A nanobody against a phage gp6-like head-tail connector protein

The surface covered by this nanobody was mostly helical, with a loop at one edge, and it mixed charged and polar side chains with alanines and an exposed phenylalanine. It belongs to the phage gp6-like head-tail connector protein from a Candidatus Bathyarchaeota archaeon. Every structure and outcome below was computed, and none was measured in a laboratory.

Target sequence: MVQVTVDRVRSKLNLTADDIPDSTVEAHIGDAAAWLTGEIGSTLNPEDCTEEERLAIEQLAAVYCYLTVTGTEATGYSVALTGLSFSGPAEKVAQIEFLRDQVLSFVKRRKHSDSGILSLEGK

Starting nanobody: QVQLVESGGGLVQPGRSLRLSCAASGYTFSYQLMAWYRQAPGKQRELVASIFDDGRSYYADSVKGRFTISRDNGKNTVYLQMNSLKPEDTAVYYCNVNLSDYWGQGTQVTVSS

Folding the sequences together gives this model.
């Protein structure tokens, strides 16, 4: 089992402590874990999680950090990820969109696995 | 997990060229995004160039027009052609897959008279 850290979240997008303070990153980690917990229906603990869960929380927290750094004031990170718009240089926007899509893929996999309702379709 | 092996670095004079390679192997859901980063002594690691599996590519302003990123999808290998090298390009160059935490040892590029 592993944990999510402030430094790992910052490193996803090459942010520094001057870009975003520790306490703000910690809040985003908590918000990311809470959002994911709500979406998949099982509790994710950022201090004691699997490698896949850590990655998903880190990726979503990094998206939240980017929104903060770019001046997007969003209280209650319950907005659907597919509805987010990102500002900034094209390469950063592409990276953030990639992270968002990775999080959505994780949610999709966990919803199918955790529900125990998997349809085995003939291939 | 993913393993990354960078190669092709060396000591060259300003104005010369180098071609870096990075082979990625191991498990991932996809090798959708591959990128080159660099880190000079005392500086933060920075993005140099990135390329998606559909061919979209992006460059840092400091290397645009001089460096070209490319990839071989069949080999999960990313390349960086570095032309018109300058002393400020001196760094250890690392590749990365999917903005992951997996890093290799990197390859040293030194541009000096």
């Amino acid at each position: 089992m592993v944990q999510v850290t402030v430094d790992r979240v910052r490193s996803k997008l090459n942010l520094t402590a001057d870009d975003i303070p520790d306490s703000t990153v910690e809040a985003h980690i908590g918000d990311a874990a809470a959002w994911l917990t709500g979406e998949i229906g099982s509790t994710l603990n950022p201090e004691d999680c699997t490698e896949e869960e850590r990655l998903a929380i880190e990726q979503l927290a990094a998206v939240y950090c980017y929104l903060t750094v770019t001046g997007t004031e969003a209280t209650g990170y319950s907005v659907a990820l597919t509805g987010l718009s990102f500002s900034g240089p094209a390469e950063k926007v592409a990276q953030i969109e990639f992270l968002r899509d990775q999080v959505l893929s994780f949610v999709k996999r966990r919803k199918h696995s955790d529900s125990g309702i998997l349809s085995l379709e003939g291939k | 997990q993913v393993q990354l092996v960078e190669s092709g670095g060396g000591l060259v004079q300003p104005g010369r060229s180098l071609r870096l390679s990075c082979a990625a192997s191991g498990y991932t859901f996809s090798y959708q995004l591959m990128a080159w980063y660099r880190q000079a002594p005392g500086k933060q690691r920075e993005l140099v160039a990135s390329i998606f599996d559909d061919g979209r590519s992006y460059y840092a302003d400091s290397v645009k027009g001089r460096f070209t990123i490319s990839r071989d999808n069949g080999k999960n290998t990313v390349y960086l052609q570095m032309n018109s090298l300058k002393p400020e390009d001196t760094a250890v160059y690392y590749c990365n897959v999917n903005l992951s935490d997996y890093w290799g040892q990197g390859t040293q590029v030194t541009v000096s008279s």

Residues are numbered sequentially along each chain, without an antibody numbering scheme. At the start, binder Q32 and L33 (CDR1), F52 (CDR2), and N98 and L99 (CDR3) gathered around target F98, while binder Y58 lay against target A90, E91 and A94. The framework's Y37 hydrogen-bonded to target Q95, and its Q44 and R45 to target N14. Binder D101 formed a salt bridge with target R8. Each candidate was made from the best design so far and compared with it.

1. The first candidate carried F52H, in CDR2, and came out far behind in the prediction. The phenylalanine had rested against target A94 and F98, but with histidine the nanobody could not be placed reliably. A smaller, more polar ring was probably a poor partner for that nonpolar patch.

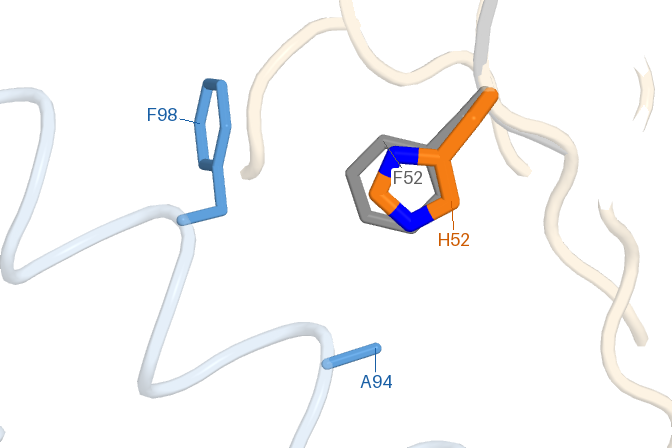
F52H overlaid on the earlier pose beside target A94 and F98, with the old side chain gray, the new one orange and target residues blue. Each close-up shows one of several predicted models, with close polar atoms joined by dashes; the discussion ignores those that don't recur across predictions.

2. Y59L, also in CDR2, came out ahead and was kept. The tyrosine had made no consistent contact with the target, and the leucine only grazed target E91. Elsewhere, the binder's framework L47 began to pack against target Q95, so the benefit may have come indirectly, from a small adjustment in how the nanobody sat.

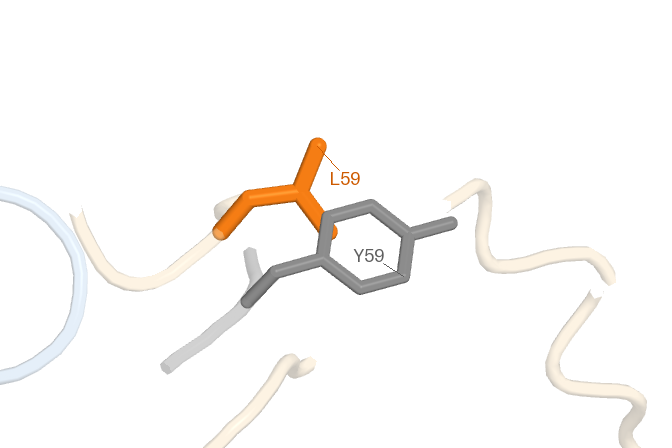
Y59L, with no target residue near enough to be drawn.

3. Pairing F52L with Y58I put the candidate far behind. Binder F52 and Y58 had together covered target A90, E91, A94 and F98, and no dependable pose survived their replacement. Both new side chains were hydrophobic but smaller, so lost coverage is a possible cause, although neither change could be blamed individually.

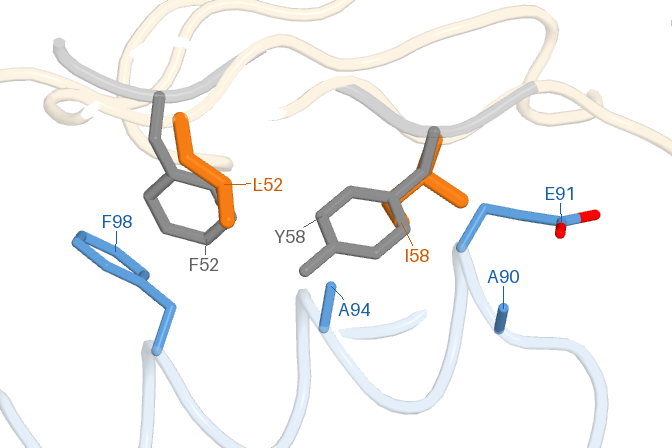
F52L and Y58I overlaid on the earlier pose, with target A90, E91, A94 and F98.

4. With N98D, in CDR3, the prediction fell far behind. The binder's asparagine had packed against target F98, whereas the aspartate left the docking uncertain. The two are nearly the same shape, which suggests that a negative charge, or the loss of the amide's hydrogen-bond donor, was costly here.

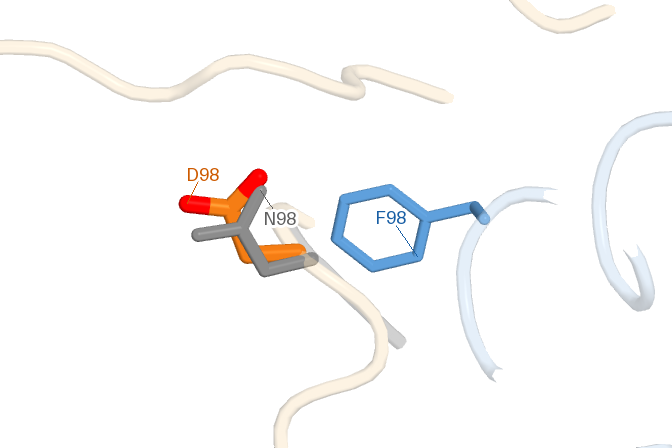
N98D overlaid on the earlier pose, next to target F98.

5. F52Y came out far behind. Tyrosine retained the ring that had met target A94 and F98 and added only a hydroxyl, yet it gave no trustworthy pose. The site may have lacked either room or a hydrogen-bond partner for that group.

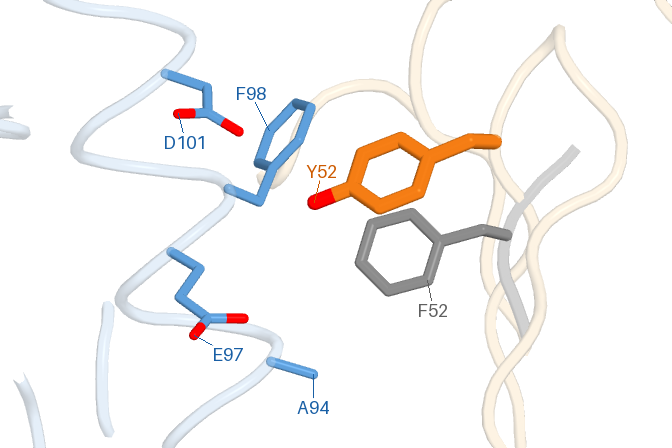
F52Y with target A94, E97, F98 and D101.

6. Two CDR3 changes, S100D and D101E, moved the candidate ahead, and both were carried forward. Binder S100 had had no regular partner, while the new aspartate brushed target K12. At binder position 101, the salt bridge to target R8 gave way to packing by the longer glutamate against the same arginine. Two acids plausibly suited this positively charged patch, but their contributions could not be separated.

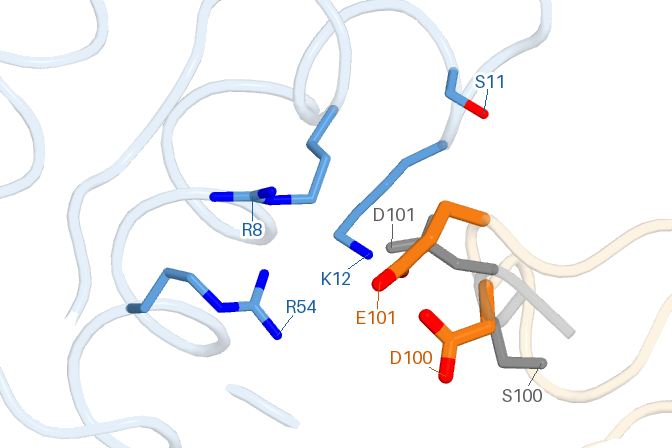
S100D and D101E with target R8, S11, K12 and R54.

7. The candidate with F52M landed far behind. The phenylalanine's contacts with target A94 and F98 were replaced by no clear arrangement of the two proteins. Methionine is hydrophobic but flexible, so this position seemed to need a flat, rigid shape as well as a nonpolar surface.

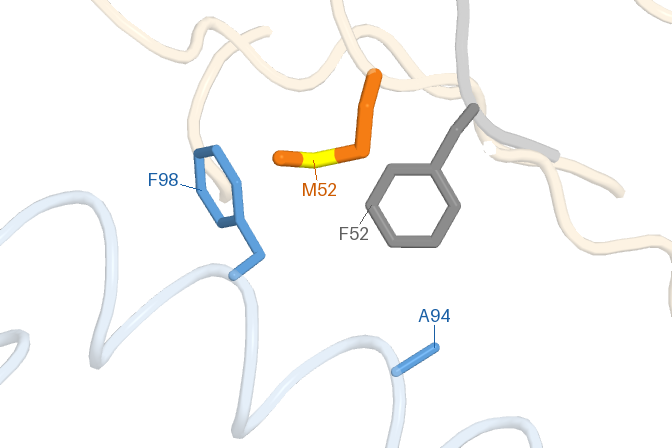
F52M with target A94 and F98.

8. Y58R, in CDR2, came out far behind in the prediction. The tyrosine had lain across target A90, E91 and A94, and arginine produced no reliable pose. Although arginine could in principle pair with E91, its charged end was probably ill suited to covering two alanines.

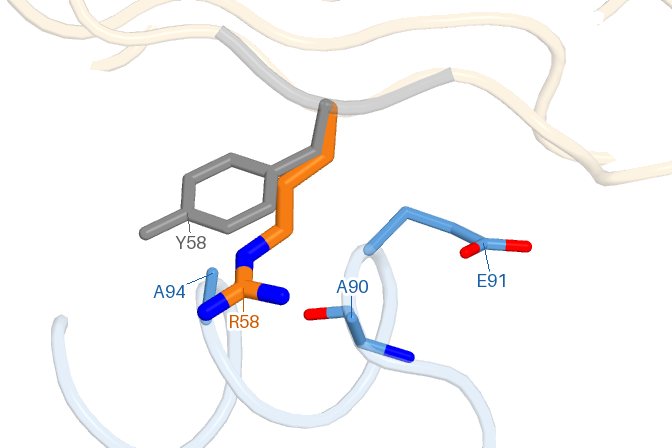
Y58R overlaid on the earlier pose, with target A90, E91 and A94.

9. Y58H also left the candidate far behind. Histidine offered another ring where tyrosine had met target A90, E91 and A94, but the nanobody's placement became uncertain. An aromatic ring alone was therefore not enough, and this one may have been too polar.

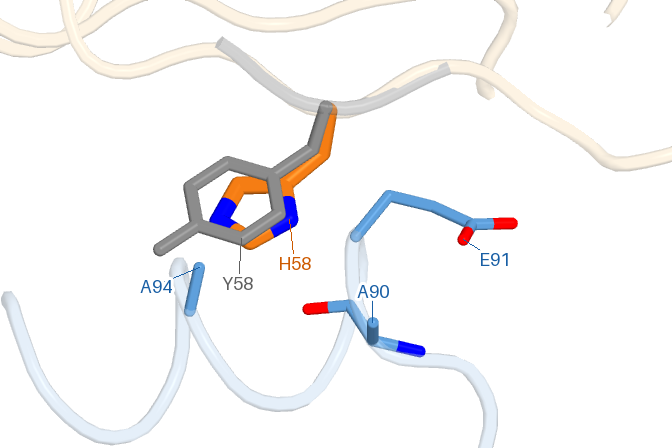
Y58H overlaid on the earlier pose, with target A90, E91 and A94.

10. S50T and L59G, made together in CDR2, came out behind, though by less than the earlier setbacks. Binder S50 had hydrogen-bonded to target Q95, while threonine only skimmed Q95 and E91. Glycine at binder position 59 stayed in marginal contact with target E91, as leucine had. The lost hydrogen bond was the visible difference, but a more flexible backbone at the glycine could also have contributed.

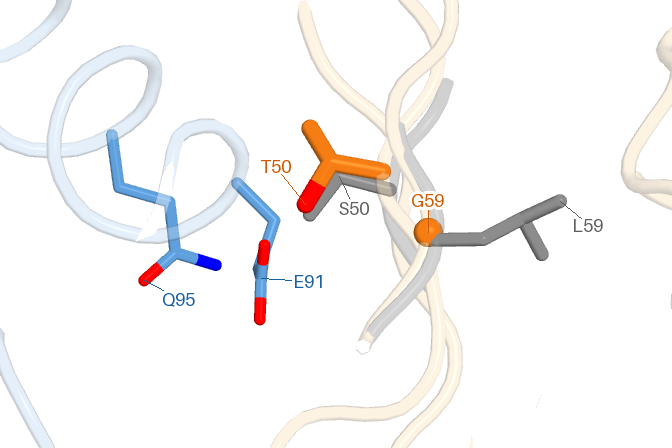
S50T and L59G with target E91 and Q95.

11. Combining L33I in CDR1 with E101L in CDR3 sent the prediction far behind. Binder L33 had packed against target F98 and binder E101 against target R8, and the new pair yielded no credible pose. One change moved a side-chain branch and the other removed a charge, and this candidate alone could not distinguish their effects.

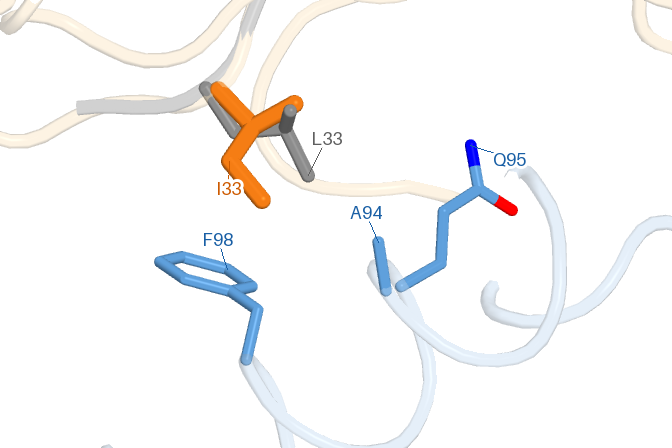
L33I overlaid on the earlier pose, with target A94, Q95 and F98.

12. N98G came out far behind. Glycine removed the side chain that had touched target F98, and the nanobody no longer docked convincingly. Taken with N98D, this suggested that the neutral amide mattered, perhaps by helping to hold the shape of CDR3.

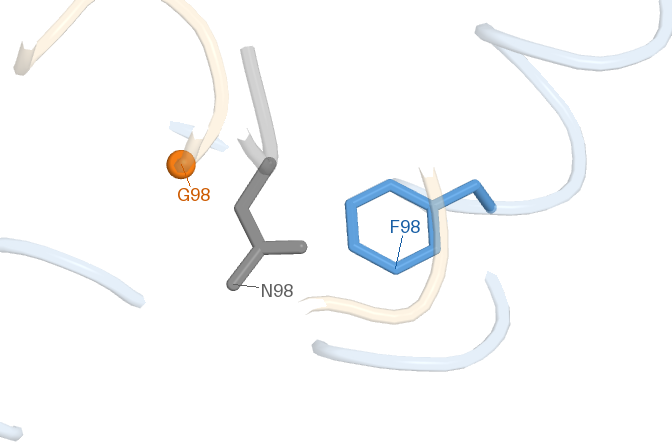
N98G overlaid on the earlier pose, next to target F98.

13. On its own, E101L put the candidate far behind. The glutamate had lain against target R8, and leucine, which cannot complement an arginine's charge, gave no settled pose. This change was enough to account for the result of candidate 11, leaving the effect of L33I unknown.

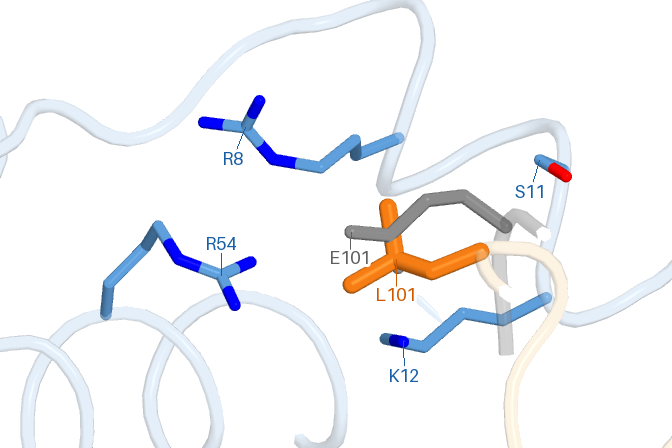
E101L overlaid on the earlier pose, with target R8, S11, K12 and R54.

14. The prediction for D100T, in CDR3, came out far behind. Threonine touched target K12 as lightly as aspartate had, but the nanobody shifted its pose. That faint contact does not explain so large a loss. Serine had been tolerated here earlier, so threonine's branching may have mattered as well as the missing charge.

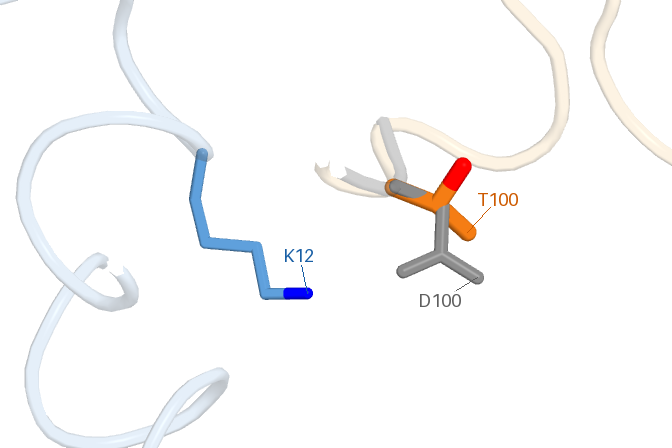
D100T with target K12.

15. Y58K fell far behind. With lysine in place of the tyrosine that had covered target A90, E91 and A94, no reliable complex emerged. As with arginine, a positive charge apparently could not make up for lost nonpolar packing, despite the nearby glutamate.

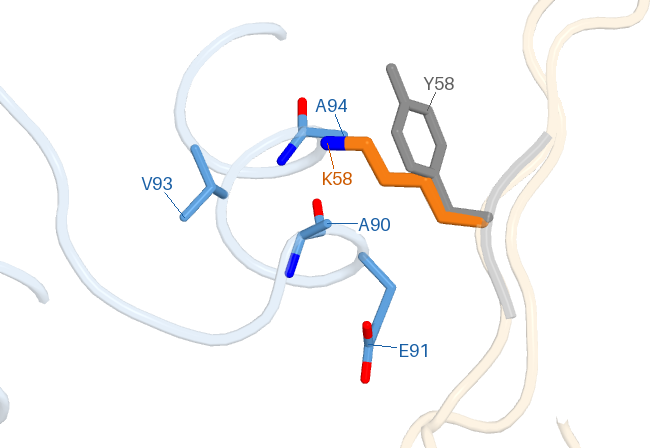
Y58K overlaid on the earlier pose, with target A90, E91, V93 and A94.

16. Y58V came out ahead and became the best design so far. Valine packed against the same target residues as tyrosine: A90, E91 and A94. The binder's framework A60 gained a contact with target E91, while binder N98 lost its packing on target F98. A compact hydrophobic side chain may have let the framework settle closer. This also cast suspicion on F52L in candidate 3, though Y58I was never tried alone.

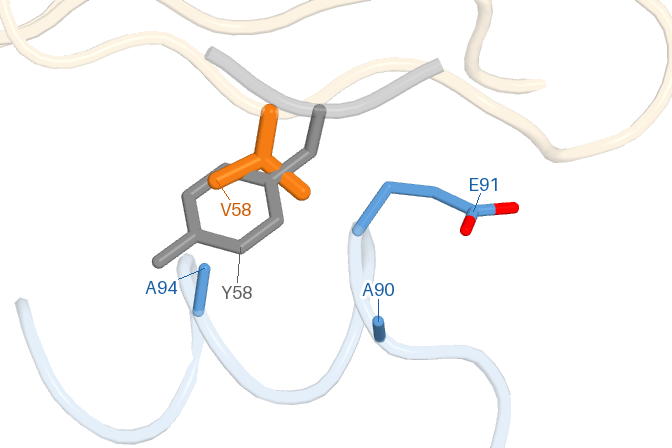
Y58V with target A90, E91 and A94.

Candidate 16 was the best design overall, carrying Y58V, Y59L, S100D and D101E. It came out far ahead of the start in the prediction, and its interface was modelled with confidence.

Final nanobody: QVQLVESGGGLVQPGRSLRLSCAASGYTFSYQLMAWYRQAPGKQRELVASIFDDGRSVLADSVKGRFTISRDNGKNTVYLQMNSLKPEDTAVYYCNVNLDEYWGQGTQVTVSS

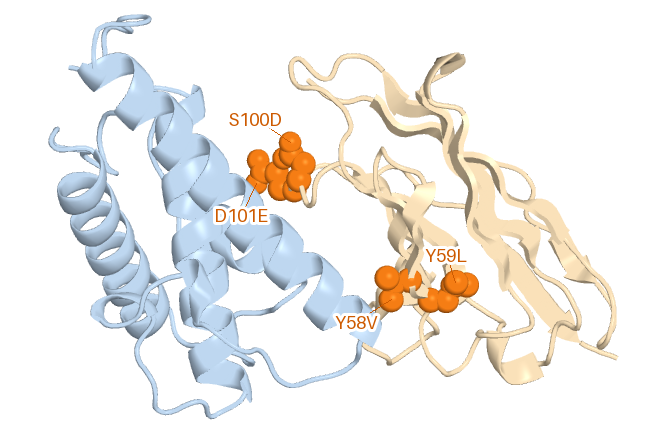
The whole final complex, with the target pale blue, the binder pale orange and side chains that differ from the start as orange spheres.

On this target, the predictions favored nonpolar cover for the helical face running from A90 to F98. Binder F52 covered target A94 and F98, helped at F98 by binder Q32 and L33, and histidine, tyrosine and methionine were all poor substitutes for it. Binder position 58 did best with valine and accepted tyrosine, but not arginine, lysine or histidine. Binder L47 and L99 added packing on either side of target Q95's contacts, reaching target K92 and K12 respectively.

Among the polar contacts, the favored design kept hydrogen bonds from binder Y37 and S50 to target Q95, from binder R45 to target N14, from binder Q44 to target D19, and from binder Q32 to target Q102. Most of these binder residues were never varied, so their importance was untested. Near target R8 and K12, the predictions favored acids at binder positions 100 and 101, with E101 both packing against R8 and forming a salt bridge with it in the final model. They argued against threonine at 100, leucine at 101, and aspartate or glycine in place of binder N98, even though that asparagine no longer packed against the target at the end.